The site posed a problem of mixed chemistry: aromatic rings, charges of both signs and exposed backbone lay close together, and a binder had to cover the greasy parts without stranding the polar ones. The target was an (S)-ureidoglycine aminohydrolase cupin domain-containing protein from Aspergillus subgenus Circumdati, and the binder was a nanobody. All structures and outcomes here were computed, not measured.

Target sequence: MELLKFNDLITVVKADYLGTEDEKAIGPISGSWFRIEKGPEATPPRYDYDEIGVVIEGEITLKDETGQTETVRGGDTFMIPRGSTINFSSDTYGVAWKCGGRPMSRL

Starting nanobody: QVQLVESGGGLVQAGGSLRLSCAASGFTLRVWRMEWYRQAPGKEREGVALLDDRGHGTRYADSVKGRFTISRDNAKNTVYLQMNSLKPEDTAVYYCNVDAEYRGFGPFEYWGQGTQVTVSA

Numbering runs sequentially along each chain, and residues are the binder's unless marked as the target's.

## Mutant 1: three CDR3 positions

In Asp99Trp/Phe108Ile/Glu109Asp, Asp99 had grazed target Tyr17, and Phe108 had rested on target Trp33 and Arg35. Glu109 had hydrogen-bonded to target Ser32 and the Trp33 backbone and formed a salt bridge with target Lys98. The predicted change in binding was a large decrease. No reliable pose emerged, but losing a ring and shortening the acid may both have hurt.

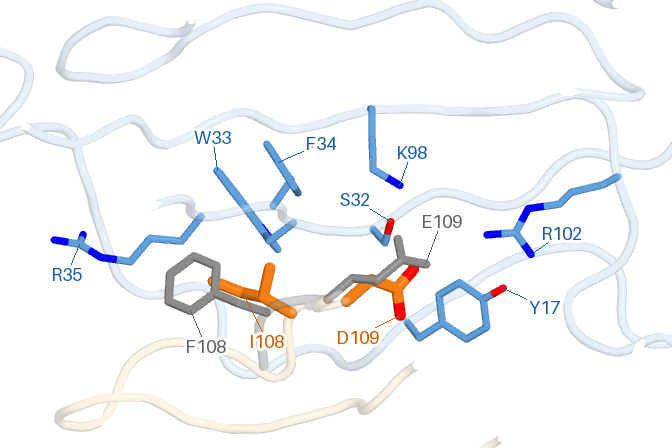
Glu109Asp and Phe108Ile on the earlier pose near target Trp33, Arg35 and Lys98, with old side chains gray, new ones orange and target residues blue. Throughout, dashed lines are the polar contacts of just the one model drawn; the text counts only contacts that most of the models share.

## Mutant 2: serine and valine

Leu50Ser/Phe108Val changed a CDR2 residue that brushed target Leu107, along with the ring on target Trp33 and Arg35. Following these swaps, predicted binding was sharply reduced. The complex could not be placed with confidence; valine probably covered too little of the ring's footprint.

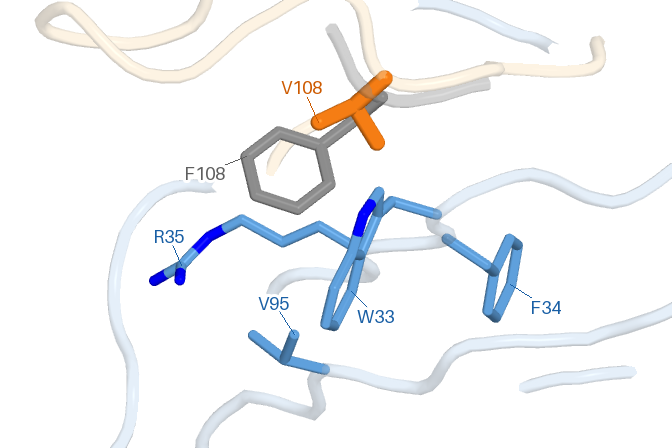
Phe108Val on the earlier pose beside target Trp33 and Arg35.

## Mutant 3: two larger side chains

Val48Phe/Pro107Trp replaced a framework valine at the edge of target Leu107 and a CDR3 proline lying against target Asp16. The prediction called for much weaker binding. Again the pose was uncertain, and either ring might have caused crowding.

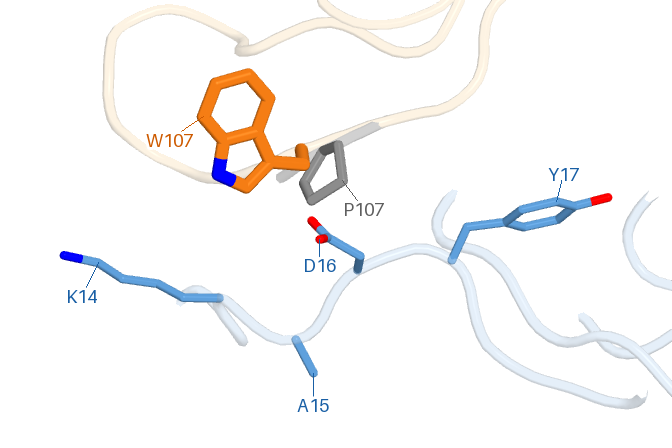
Pro107Trp on the earlier pose near target Asp16.

## Mutant 4: framework and CDR3

In Gly47Glu/Val48Ile/Arg103Asp, the two framework residues had only skimmed target Leu107, and Arg103 had no lasting contact. This form was predicted to grip the target more tightly and became the best design so far.

Glu47 hydrogen-bonded to target Ser105 and the Arg106 backbone and lay against target Leu107. Ile48 remained marginal and Asp103 stayed clear, while Arg33 gained contact with target Tyr17. Glutamate's reach and hydrogen-bond acceptors offered the likeliest explanation, though that swap was not isolated.

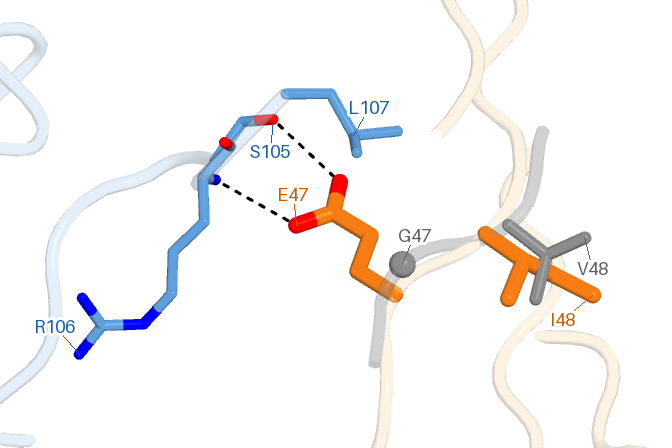
Gly47Glu and Val48Ile beside target Ser105, Arg106 and Leu107.

## Mutant 5: a ring and two alanines

Asp99Phe/Tyr102Ala/Pro107Ala altered the aspartate near target Tyr17, a tyrosine on target Arg35 and the proline on target Ala15 and Asp16. The computed effect on binding was a large increase, and all three swaps were carried forward.

Phe99 packed against target Tyr17, Ala107 still touched target Asp16, and Ala102 made no persistent contact. Pairing two rings and removing an acid near target Asp16 plausibly helped, but the alanines may have contributed by letting the loop settle.

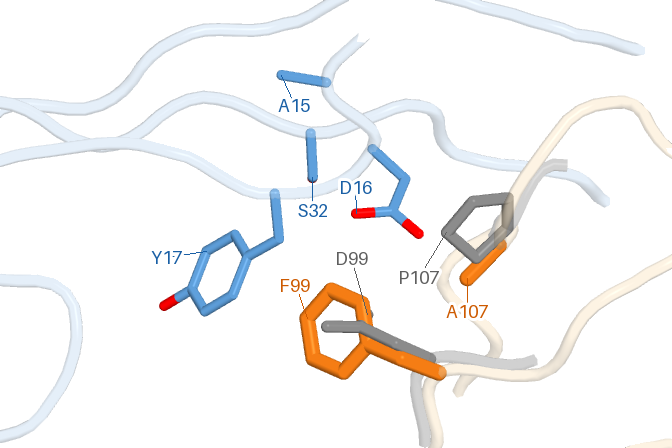
Pro107Ala and Asp99Phe near target Asp16 and Tyr17.

## Mutant 6: one swap per CDR

In Phe27His/Leu50Val/Phe99Tyr, Phe27 had grazed target Glu37, Leu50 had bordered target Ser105 and Leu107, and Phe99 had lain on target Tyr17. After the swaps, modelled binding fell steeply. With no dependable pose, the cause remained unclear.

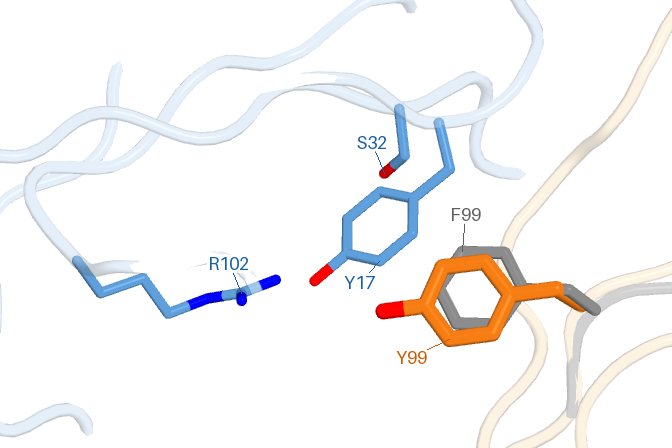
Phe99Tyr on the earlier pose near target Tyr17.

## Mutant 7: positions 99, 105 and 107

Phe99Asp/Phe105Tyr/Ala107Ile changed the partners of target Tyr17 and Asp16, plus Phe105, which then had no stable contact. The predicted verdict was weaker binding.

Tyr105 reached target Arg35 and Ile107 kept touching target Asp16, but Trp32 lost target Asp16 and Tyr17. Asp99 put negative charge near target Asp16, so repulsion had probably replaced ring packing.

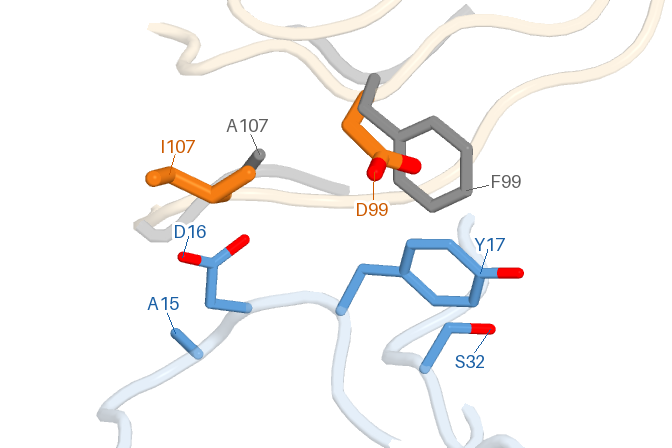
Ala107Ile and Phe99Asp near target Asp16 and Tyr17.

## Mutant 8: two tyrosines and an isoleucine

Glu47Tyr/Leu50Ile/Phe99Tyr replaced the glutamate bonded to target Ser105 and Arg106, the leucine beside that segment and the ring on target Tyr17. This form was expected to hold the target far less tightly. It had no convincing pose; tyrosine presumably could not reproduce the carboxylate's hydrogen bonds.

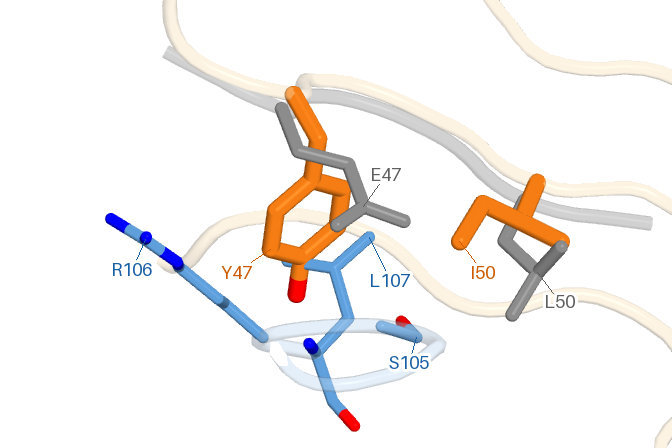
Glu47Tyr and Leu50Ile on the earlier pose beside target Ser105, Arg106 and Leu107.

## Mutant 9: polar groups in CDR3

In Phe99Tyr/Ala107Thr/Tyr110Lys, the old residues had packed on target Tyr17, Asp16 and Arg35, respectively. The predicted change in binding was a large drop. The pose was unresolved, though a lysine facing target Arg35 could have been repelled.

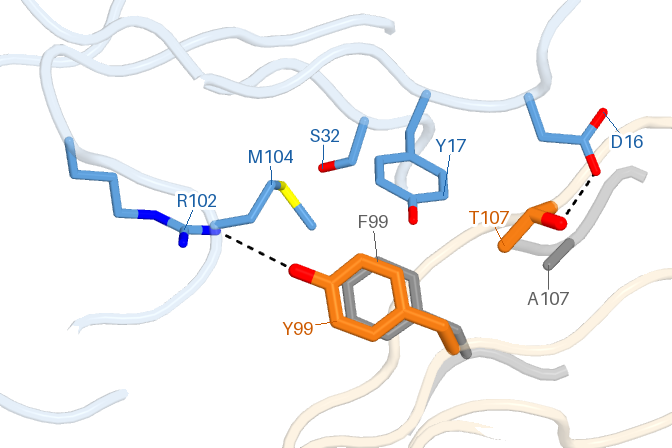
Ala107Thr and Phe99Tyr near target Asp16 and Tyr17.

## Mutant 10: proline and tyrosine

Gly106Pro/Phe108Tyr changed a glycine without steady contacts and the ring on target Trp33, Arg35 and Val95. Following these swaps, predicted binding was enhanced, making this the best design so far.

Pro106 packed on target Trp33, and Tyr108 kept all three partners. Phe105 settled against target Lys14, Ala15 and Asp16, although Trp32 lost target Asp16. Proline may have stiffened the loop in a useful shape, but its share could not be separated from tyrosine's.

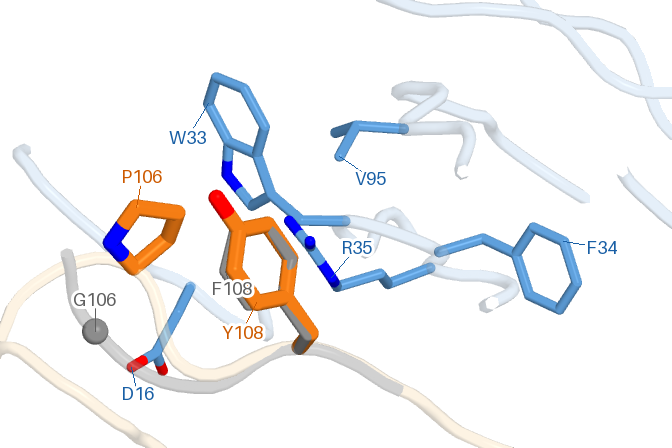
Phe108Tyr and Gly106Pro near target Trp33, Arg35 and Val95.

## Mutant 11: adjacent loop residues

In Ala107Phe/Tyr108Pro, Ala107 had touched target Asp16 and hydrogen-bonded to it through the backbone, while Tyr108 had covered target Trp33, Arg35 and Val95. The model's call was greatly reduced binding.

Phe107 kept the packing but lost the hydrogen bond. Pro108 met target Trp33, Phe34 and Arg35 but missed Val95, suggesting that it was too short for the patch.

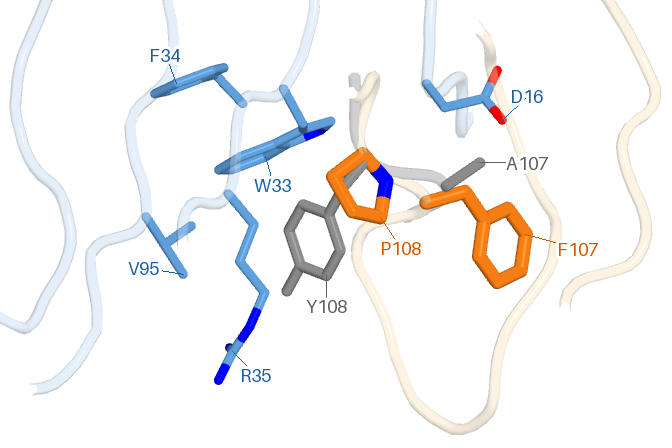
Tyr108Pro and Ala107Phe near target Asp16, Trp33 and Val95.

## Mutant 12: three reversions

Glu47Gly/Ala107Pro/Tyr108Phe restored starting residues at the contacts with target Ser105 to Leu107, with target Asp16, and with target Trp33, Arg35 and Val95. This form was predicted to grip much more loosely.

Phe108 kept its partners, but Gly47 lost the glutamate's hydrogen bonds. Pro107, lacking an amide hydrogen, made no backbone bond to target Asp16, and Phe105 shifted to target Arg35. The missing bonds probably accounted for much of the loss.

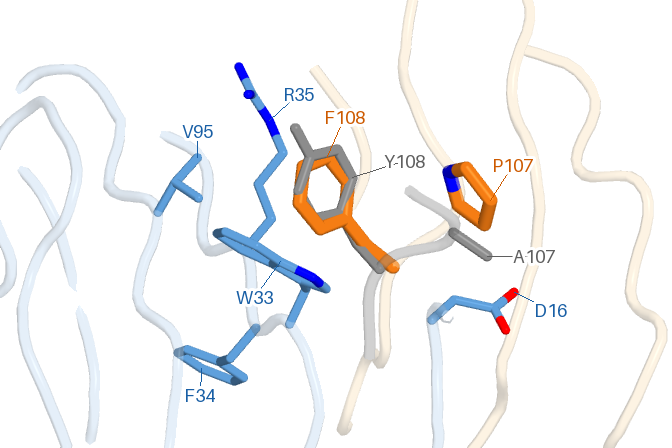
Tyr108Phe and Ala107Pro near target Asp16, Trp33 and Arg35.

## Mutant 13: two leucines and a tyrosine

Phe99Leu/Phe105Tyr/Glu109Leu altered the rings on target Tyr17 and on target Lys14 to Asp16, plus the acid linking target Ser32 and Lys98. The computed effect was a large decrease in binding. No trustworthy pose was found, but leucine could not have supplied that salt bridge or side-chain hydrogen bond.

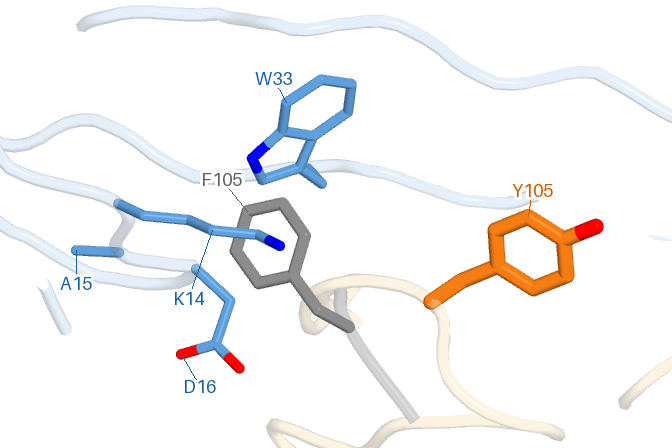
Phe105Tyr on the earlier pose near target Lys14, Ala15 and Asp16.

## Mutant 14: positions 105 and 110

In Phe105Trp/Tyr110Asp, Phe105 had lain along target Lys14 to Asp16, and Tyr110 against target Arg35. With these swaps, predicted binding was greatly weakened.

Trp105 moved to target Trp33, Glu57 and Val95, perhaps fitting the old site poorly. Asp110 made no lasting contact, so an opposite charge apparently did not replace a ring's packing on arginine.

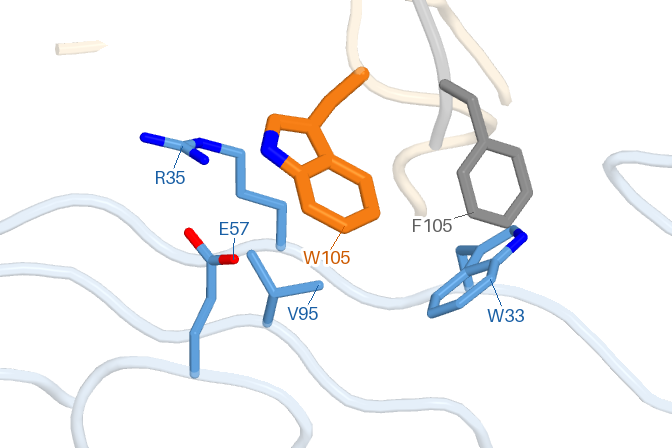
Phe105Trp near target Trp33, Glu57 and Val95, with the old binder laid onto the new pose.

## Mutant 15: two leucines and an aspartate

Ala49Leu/Phe99Leu/Glu109Asp changed a framework residue grazing target Leu107, the ring on target Tyr17 and the acid bonded to target Ser32 and Lys98. The prediction indicated far weaker binding.

Leu49 stayed peripheral, Leu99 still touched target Tyr17, and Asp109 kept its polar bonds while losing its packing on target Ser32. Phe105 left target Lys14 to Asp16. These changes only partly explained so large a loss.

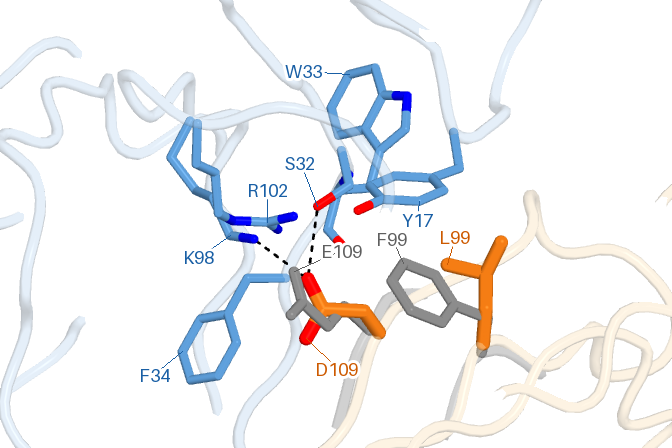
Glu109Asp and Phe99Leu near target Tyr17, Ser32 and Lys98.

## Mutant 16: tyrosine and asparagine

Phe99Tyr/Tyr108Asn replaced the rings on target Tyr17 and on target Trp33, Arg35 and Val95. This form was expected to grip far less tightly.

Tyr99 retained its partner, but Asn108 touched only target Trp33, and Phe105 lost target Lys14 and Ala15. A small amide probably left the patch underfilled.

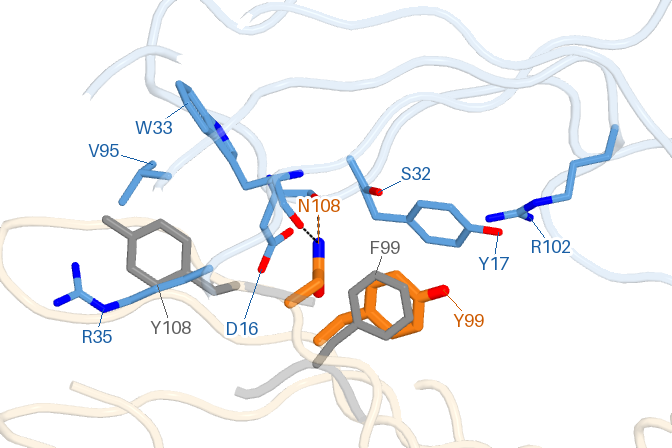
Tyr108Asn and Phe99Tyr near target Tyr17, Trp33, Arg35 and Val95.

## What the target wanted

Mutant 10 was the overall best, with a confidently modelled interface and far stronger predicted binding than the start. It carried Gly47Glu/Val48Ile/Asp99Phe/Tyr102Ala/Arg103Asp/Gly106Pro/Pro107Ala/Phe108Tyr.

Final nanobody: QVQLVESGGGLVQAGGSLRLSCAASGFTLRVWRMEWYRQAPGKEREEIALLDDRGHGTRYADSVKGRFTISRDNAKNTVYLQMNSLKPEDTAVYYCNVFAEADGFPAYEYWGQGTQVTVSA

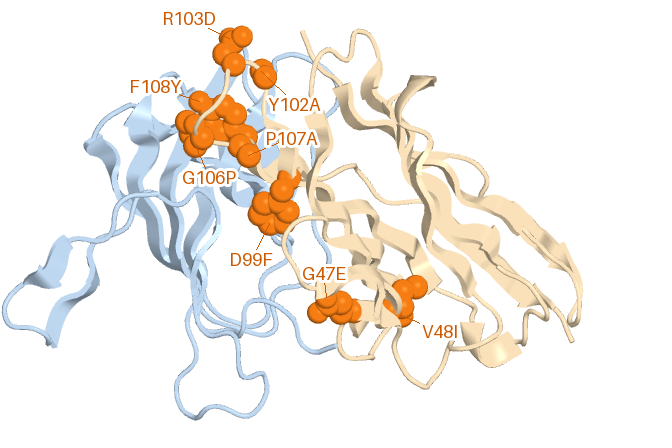
The final complex, with the target pale blue, the binder pale orange and side chains differing from the start as orange spheres.

The predictions favored aromatic CDR3 residues: Phe99 on target Tyr17, Phe105 along target Lys14 to Asp16, Tyr108 over target Trp33, Arg35 and Val95, and Tyr110 on target Arg35. Between the rings, they favored Pro106 against target Trp33 and a small Ala107 whose backbone could bond to target Asp16.

Two glutamates served as polar anchors: Glu109 for target Ser32 and Lys98, and Glu47 for target Ser105 and the Arg106 backbone. Unchanged framework residues, including Tyr95 and Trp111, covered target Pro44 and Pro45.

The predictions argued against non-aromatic residues at 108, charges at 99 or 110, larger residues at 107 and replacing either glutamate. Even tyrosine at 99 appeared only in much poorer mutants. Because every swap came with others, these preferences were better supported as combinations than as rules for single positions.